Mutating a nanobody against a Halomarina UPF0058 family protein

The site on this UPF0058 family protein from Halomarina is a largely helical surface where aspartates lie among an arginine, a tryptophan, small nonpolar side chains and exposed backbone. Covering carboxylates and backbone groups displaces water, so a binder has to replace their hydrogen bonds while fitting the nonpolar patches between them. All complexes here are computed models, and the binding outcomes are predictions drawn from them rather than measurements.

Target sequence: MRKRELVHVHALLARIRWYADDRGDLPADALDEYDALGVAPTAVYRSKQAHEEAVITLTESLASAVEDTEPTDERSPSHDDQAASAQGD

Starting nanobody: EVQLVESGGGVVQPGGSLRLSCVASRILSDIYYMAWYRQTPGNQRDWLATIRSNGLASYADSVKGRFTVSRDNAKNTVYLQMNSLRPEDTALYYCRDLENDYWGQGTLVTVSS

Computed backbone of the complex, before any changes:
Amino acid sequence: MRKRELVHVHALLARIRWYADDRGDLPADALDEYDALGVAPTAVYRSKQAHEEAVITLTESLASAVEDTEPTDERSPSHDDQAASAQGD
Amino acid sequence: EVQLVESGGGVVQPGGSLRLSCVASRILSDIYYMAWYRQTPGNQRDWLATIRSNGLASYADSVKGRFTVSRDNAKNTVYLQMNSLRPEDTALYYCRDLENDYWGQGTLVTVSS
């Protein structure tokens, strides 16, 4: 992947973090490792390798947070409620 | 165009407390992630804490239980309350808009007996 494309992917993932956070879908510590890298998506002067590490870390952190936000207790009732109300028509 | 200005640093004895402030020159409510870092000469900046727009915060293990980050959107200010300070907390402290490469000039905290 070219550096310019990688920087765009990094910026997109940072926006996905915003949307997930704004909805309350992320644990407080979900992105601690990414934050510790200190590589902003807008820091185009940082190396390609720095952005690669940031993208990998951000992707893995977001993926883990999504898995953790689906509580086991609510899986069965949510399926029934969702099927009855959203798609029953 | 937006500047972040840290203040509240100073000299304090071990076990003491300081409260740092970071004033944003634009609307803080448009900044979802604010973070605090610190740096000693010749070293990388260490991440300390991140606070989200909803007030939810996360901390590095080295400061968990001693430092508290908070925000006051009405004043466009983020705070770092530092308690139980140790000599190893001596550093230049920066606030940051986490998604942009905007940093303040830093505020110096010196913890010495």

Numbering runs sequentially along each chain and follows no antibody scheme. Target residues are marked as such, and all others belong to the nanobody. Each variant is made from and compared with the parent sequence, the best design so far.

1. Y33M replaces a CDR1 tyrosine that lies against target R17, W18 and D21 and hydrogen bonds to target D21 and the backbone of target R17. Predicted affinity is lower, and the parent sequence stays. The variant has no reliable binding pose. A flexible methionine may fit this helical patch poorly, but there are no contacts to confirm it.

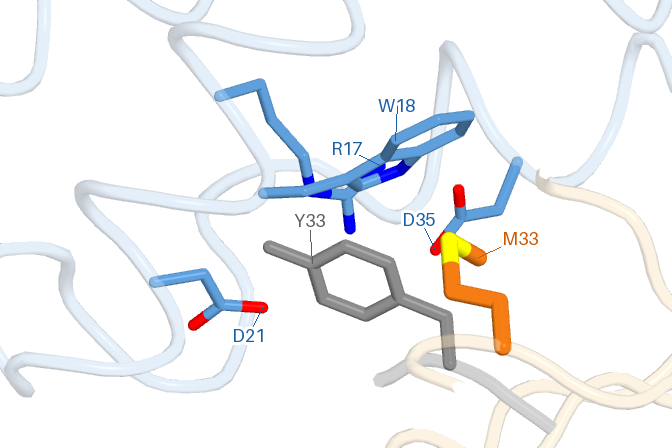
Y33M beside target R17, W18, D21 and D35, with the old side chain in gray, the new one in orange and target residues in blue. In every panel, a dashed line is a polar contact in that particular model; the text goes by what most predictions agree on, which may be fewer bonds.

2. R52T and L98H come together. In CDR2, R52 forms a salt bridge with target D21, rests on target D21 and A28, and hydrogen bonds to the backbone of target P27 and A28. In CDR3, L98 only grazes target R17, D35 and A40. The pair has lower predicted affinity and is dropped. Its placement is uncertain; losing the arginine's network is a plausible cause, though the mutations are not separated here.

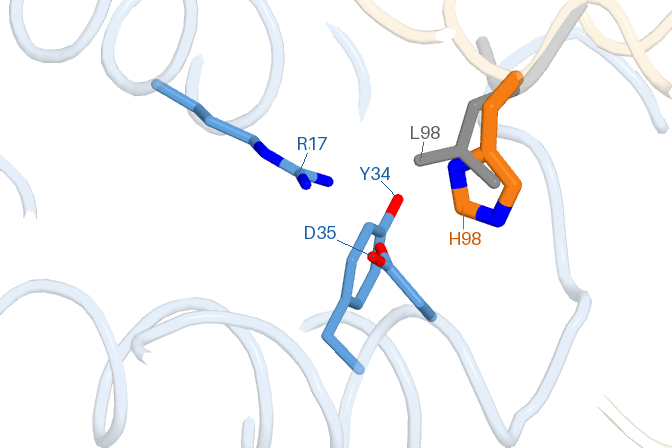
L98H near target R17, Y34 and D35, with the variant overlaid on the parent pose.

3. Y33N removes the ring lying against target R17, W18 and D21, while S58E changes a CDR2 serine that touches target A28 and hydrogen bonds to target D32. Predicted affinity falls, so neither is kept. No dependable complex emerges. Asparagine offers little nonpolar surface and glutamate would bring negative charge near target D32, so either could contribute.

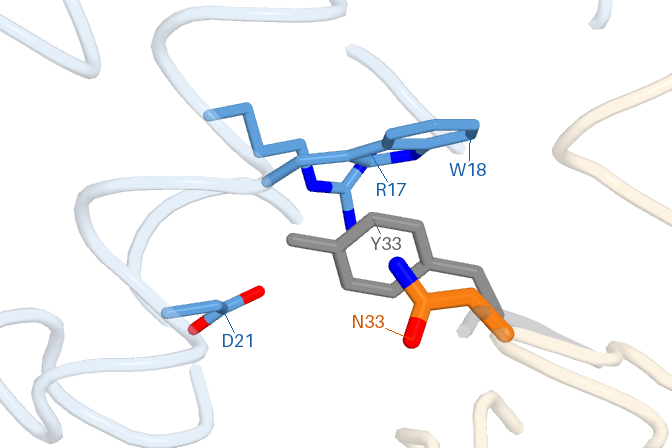
Y33N near target R17, W18 and D21, with the variant overlaid on the parent pose.

4. Y59F and L98E alter lightly engaged residues: Y59 in CDR2 brushes target D32, and L98 skims target R17, D35 and A40. The variant is set aside with lower predicted affinity. Its binding mode is unresolved. Repulsion between E98 and target D35 is possible, but an effect of the missing tyrosine hydroxyl cannot be excluded.

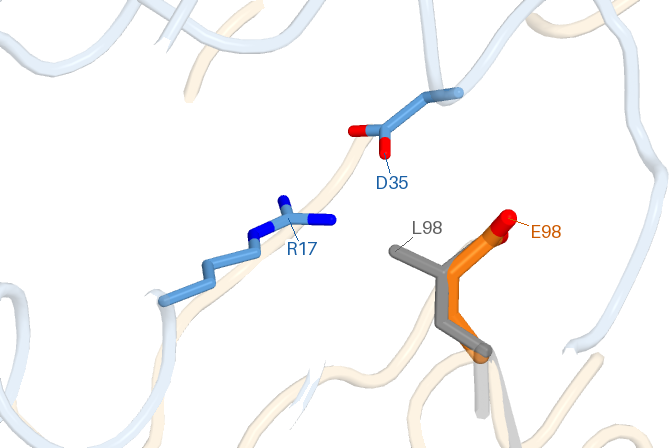
L98E near target R17 and D35, with the variant overlaid on the parent pose.

5. L56E changes a CDR2 leucine at the fringe of target L26 and A28, and E99I changes a CDR3 glutamate whose backbone hydrogen bonds to target T42. Predicted affinity is lower, leaving the parent sequence in place. With no trustworthy pose, the cause stays open, although another carboxylate in CDR2 may be unwelcome on this acidic surface.

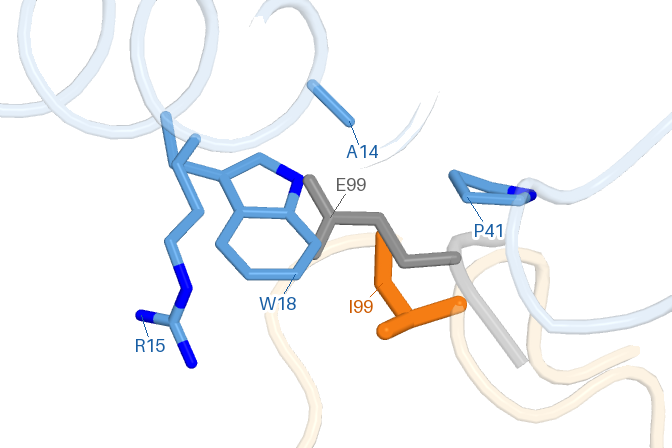
E99I with target A14, R15, W18 and P41.

6. T50A removes the hydroxyl of a CDR2 threonine that hydrogen bonds to target D35. This lowers predicted affinity, and T50 is retained. The complex cannot be modeled with confidence, but alanine's side chain cannot donate a hydrogen bond, which suggests that the aspartate needs a partner here.

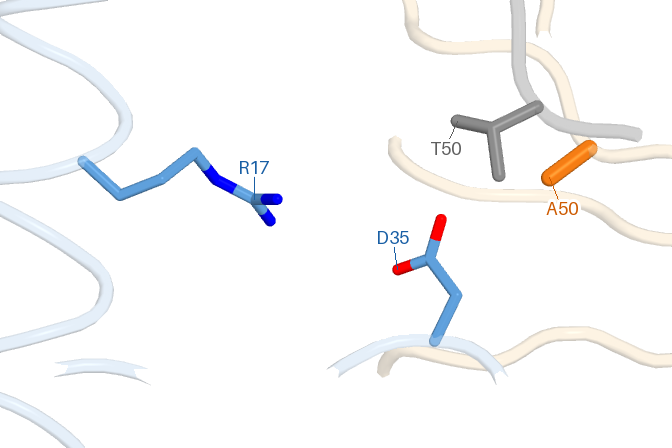
T50A with target R17 and D35.

7. R52Y replaces the arginine linking target D21 to the backbone of target P27 and A28, and S58R replaces the serine bonded to target D32. The result is lower predicted affinity, and both are discarded. No clear pose is available. An arginine at 58 apparently cannot make up for the one lost at 52, and its bulk may carry a separate cost.

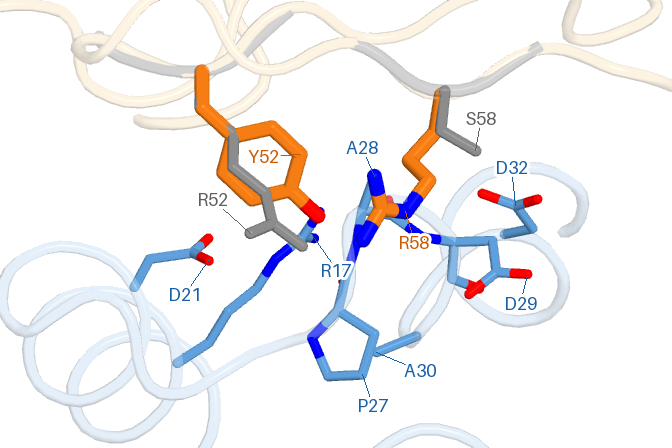
R52Y and S58R near target R17, D21, P27, A28 and D32, with the variant overlaid on the parent pose.

8. R52T now appears alone, shortening the side chain that pairs with target D21 and reaches the backbone of target P27 and A28. Predicted affinity drops, so R52 stays. Although the pose is uncertain, this mutation is unfavorable even without L98H. Threonine probably lacks the charge and reach that the position needs.

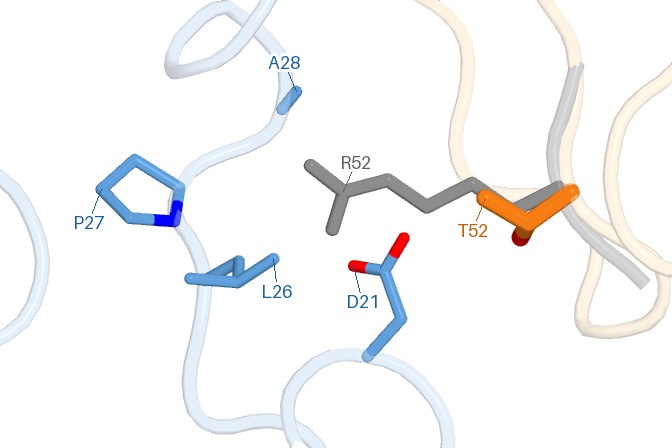
R52T near target D21, L26, P27 and A28, with the variant overlaid on the parent pose.

9. T50K puts a long, positive side chain in place of the threonine bonded to target D35. Predicted affinity is lower and the mutation is rejected. There is no reliable geometry to inspect. Taken with T50A, the result suggests that a compact hydrogen bond donor suits this position better than simple charge complementarity does.

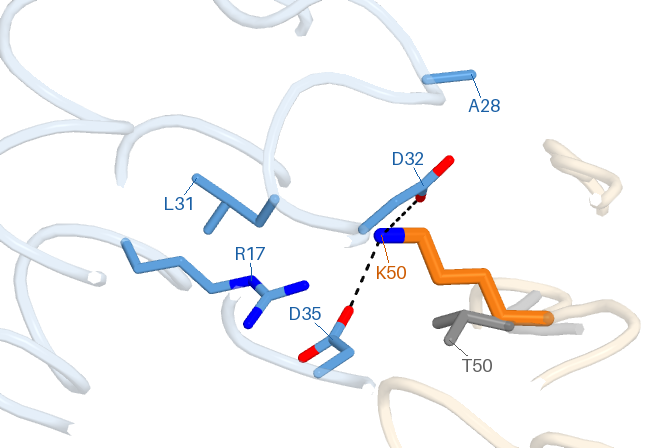
T50K with target R17, A28, L31, D32 and D35.

10. L56I reshapes the leucine that grazes target L26 and A28, and E99D shortens the glutamate whose backbone bonds to target T42. Predicted affinity is higher, and this variant becomes the parent sequence. I56 settles against target A28, while D99 preserves the backbone bond. In CDR1, Y32 gains contact with target D21 and a hydrogen bond to the backbone of target D22. A closer fit across the interface may explain the gain, which cannot be assigned to either mutation alone.

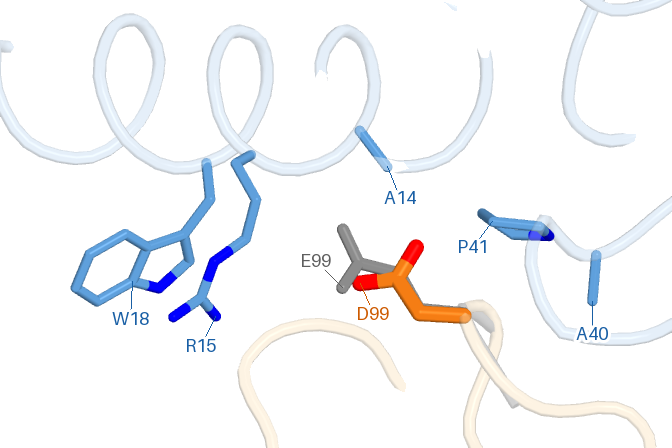
E99D with target A14, R15, W18, A40 and P41.

11. I56L restores leucine where isoleucine rests on target A28, and L98Q changes the leucine that lightly touches target D35 and A40. Predicted affinity rises, giving a new parent sequence that carries L98Q and E99D. L56 has no persistent contact, but Q98 hydrogen bonds to target D35. A neutral amide partnering the carboxylate is a likely benefit, though L98Q is not tested alone.

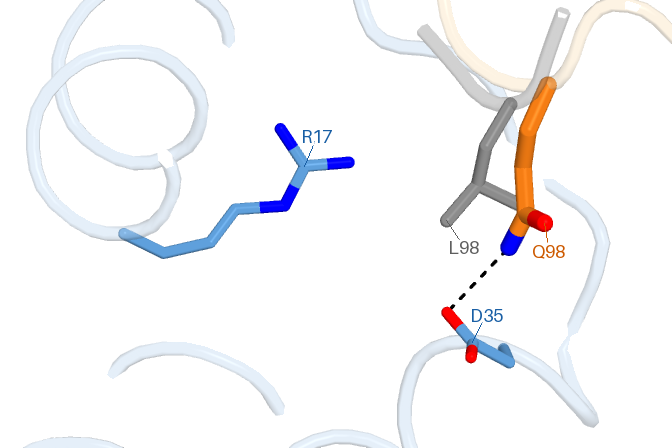
L98Q with target R17 and D35.

12. Y33W enlarges the tyrosine that now lies against target R17, W18, D21 and L31 and bonds to target D21. T50H accompanies it, replacing the threonine bonded to target D35. Predicted affinity is much lower, and neither is carried forward. The variant finds no convincing pose. Larger rings at these positions may crowd the target helices.

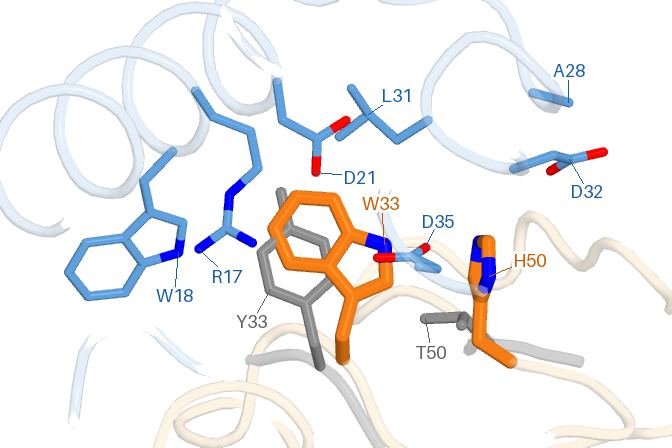
Y33W and T50H with target R17, W18, D21, L31 and D35.

13. Y32I replaces a CDR1 ring resting on target W18 and D22, while T50Y replaces the threonine partner of target D35. A large fall in predicted affinity rules the pair out. Its contacts cannot be read reliably. Tyrosine may be too bulky at 50, in keeping with the other substitutions there, but lost aromatic packing at 32 could also matter.

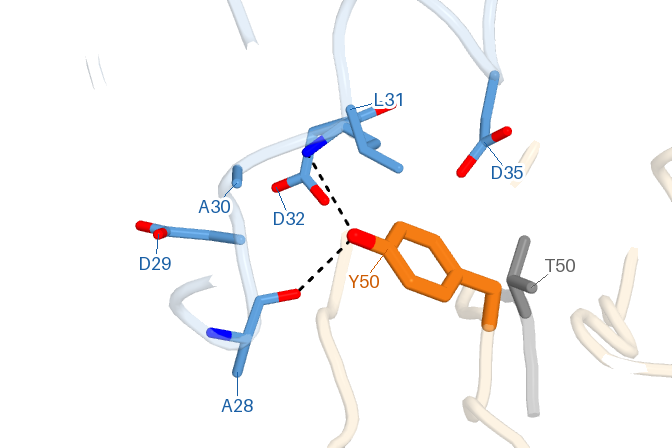
T50Y with target A28, L31, D32 and D35.

14. Y33E changes the tyrosine against target R17, W18, D21 and L31, and S58Y changes the serine now bonded to target D32 and the backbone of target A28. The variant has far lower predicted affinity and is dropped. No dependable pose results. A carboxylate near target D21 and a large ring at 58 are both plausible liabilities.

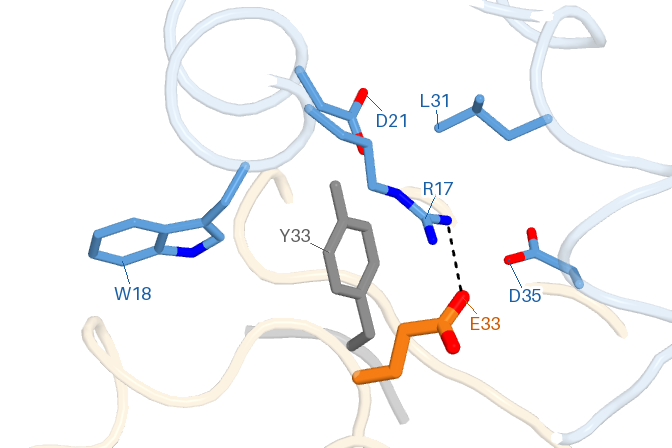
Y33E with target R17, W18, D21, L31 and D35.

15. Y33L substitutes a branched nonpolar side chain for the tyrosine that bonds to target D21 and also touches target R17, W18 and L31. Predicted affinity is about the same, and the parent sequence stands. L33 contacts only target R17, while Y32 gains hydrogen bonds to target R17 and D21. T50 and framework Y37 lose their bonds to target D35, and framework W47 leaves target D32. The neighboring Y32 may be compensating, but the contacts do not explain why leucine is tolerated when methionine, in an earlier parent sequence, is not.

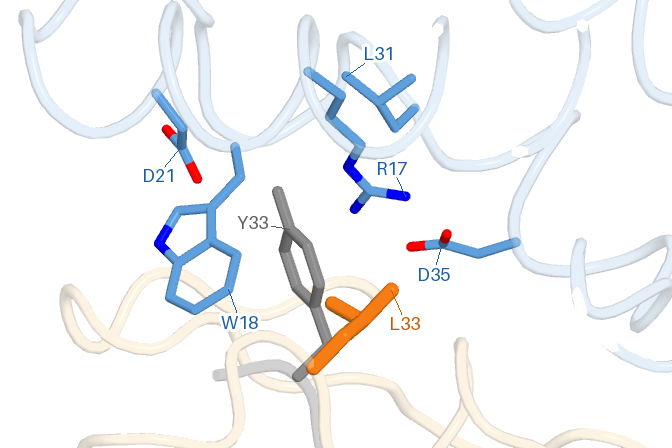
Y33L with target R17, W18, D21, L31 and D35.

16. Y33F removes the hydroxyl from the tyrosine bonded to target D21, and R96T shortens a CDR3 arginine that touches target G38 and bonds to its backbone. Predicted affinity is essentially unchanged, so the pair is not adopted. F33 still lies against target R17, W18, D21 and L31, whereas T96 makes no lasting contact. Y37 gains packing with target G38, D99 with target W18, and D101 with target A43. The lost hydrogen bonds appear dispensable in this combination, perhaps offset by the new packing.

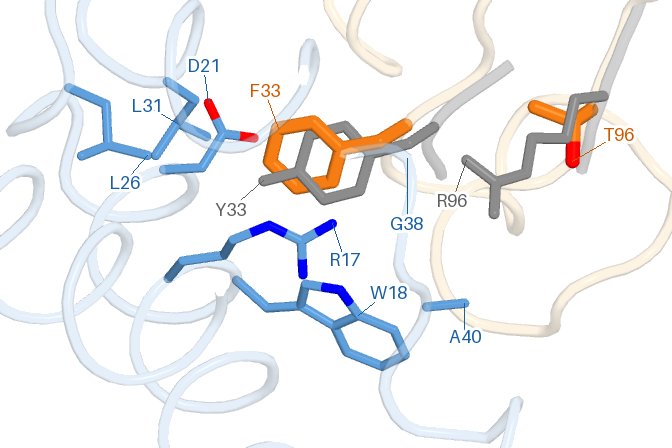
Y33F and R96T with target R17, W18, D21, L31, G38 and A40.

17. L56R places an arginine where leucine has no persistent contact with the target. Predicted affinity goes down, and L56 stays. R56 bonds to the backbone of target L26 and rests on target A28. Meanwhile Y33 loses its contacts with target W18 and D21 and bonds to target D35 instead, as Y32 engages target R17 and D21. The local gain may come at the price of a less favorable seating of CDR1.

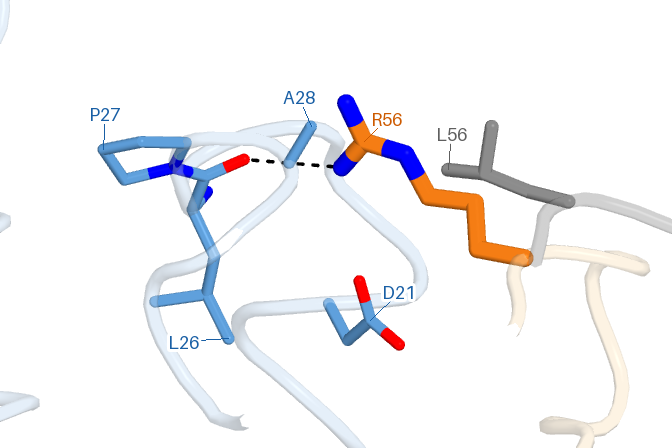
L56R with target D21, L26, P27 and A28.

18. R96M replaces the arginine bonded to the backbone of target G38, and Q98Y replaces the glutamine bonded to target D35. Predicted affinity is much lower, and both are discarded. M96 only brushes target G38 and A40. Y98 lies against target Y34, D35 and A40 and bonds to the backbone of target Y34, but not to the aspartate. Since variant 16 tolerates losing R96, the exchange at 98 is the likelier cause, although methionine may contribute.

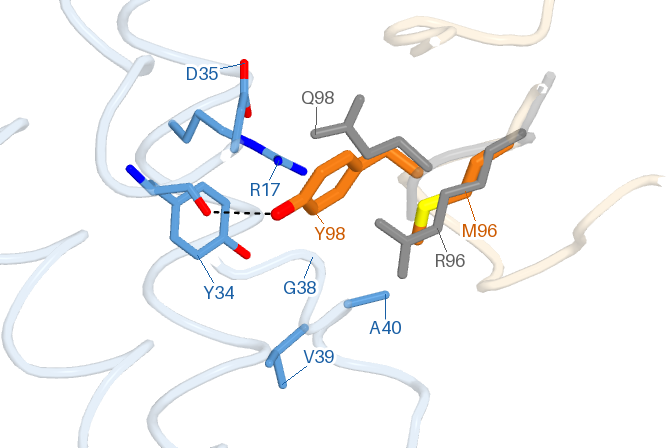
Q98Y and R96M with target R17, Y34, D35, G38 and A40.

19. S58G removes the side chain of the serine that hydrogen bonds to target D32 and the backbone of target A28. Predicted affinity is much higher, and the mutation is kept. G58 makes only glancing contact with those residues, Y33 loses its packing with target W18, and Y37 loses its bond to the backbone of target D35. These changes do not explain the gain. Glycine may allow a closer approach or a more relaxed CDR2 backbone.

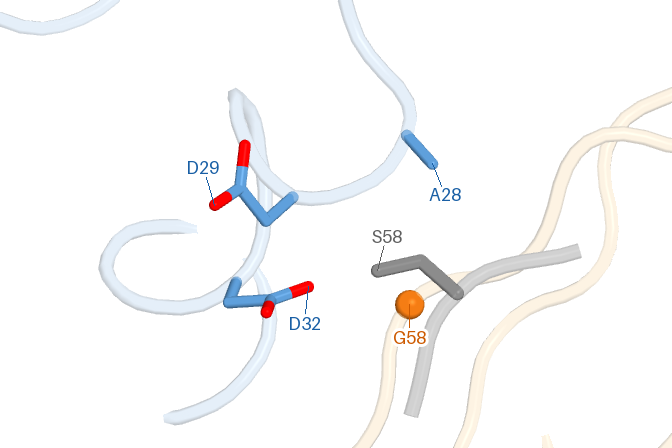
S58G with target A28, D29 and D32.

The best design overall is variant 19, which carries S58G, L98Q and E99D. Its predicted affinity is much higher than that of the starting nanobody, and its interface is modeled with confidence.

Final sequence: EVQLVESGGGVVQPGGSLRLSCVASRILSDIYYMAWYRQTPGNQRDWLATIRSNGLAGYADSVKGRFTVSRDNAKNTVYLQMNSLRPEDTALYYCRDQDNDYWGQGTLVTVSS

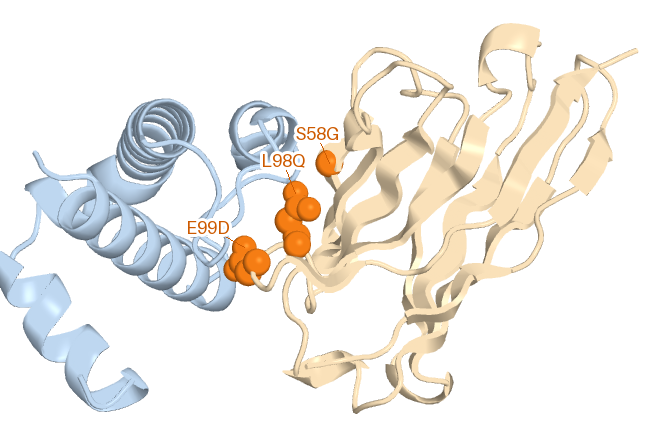
The whole final complex, with the target in pale blue, the binder in pale orange and the side chains that differ from the start as orange spheres.

The predictions favor a binder that meets this target's aspartates and exposed backbone with hydrogen bond donors of suitable length. CDR2 supplies the clearest cases. Position 52 favors arginine, which in the final model pairs with target D21 and bonds to the backbone of target L26, P27 and A28. Position 50 favors a compact threonine facing target D35. Position 58 does best as glycine, even at the expense of hydrogen bonds. Nearby, N54 bonds to target D21 and L56 rests on target A28.

Position 33 favors a nonpolar body of suitable shape against target R17: tyrosine serves, leucine is tolerated, and so is phenylalanine alongside R96T. Y32 covers target W18, and W47, never mutated here, lies across target D32, D35 and A36. In CDR3 the favored sequence has glutamine at 98 and aspartate at 99, each introduced with another mutation. Q98 bonds to target D35 when introduced, though it is not among the final model's main contacts. D99 ends up in a salt bridge with target R17 and keeps its backbone bond to target T42, while R96 and D101 hold the target loop at G38, A40 and Y45.

The predictions disfavor shortening R52, replacing T50 with alanine or lysine, methionine at 33 and arginine at 56. On the weaker evidence of paired mutations, they also disfavor rings at 50 or 98, large side chains at 58, and carboxylates at 33, 56, 58 or 98. Added positive charge or extra contacts do not by themselves raise predicted affinity on this acidic surface; the size and placement of each side chain appear to matter more.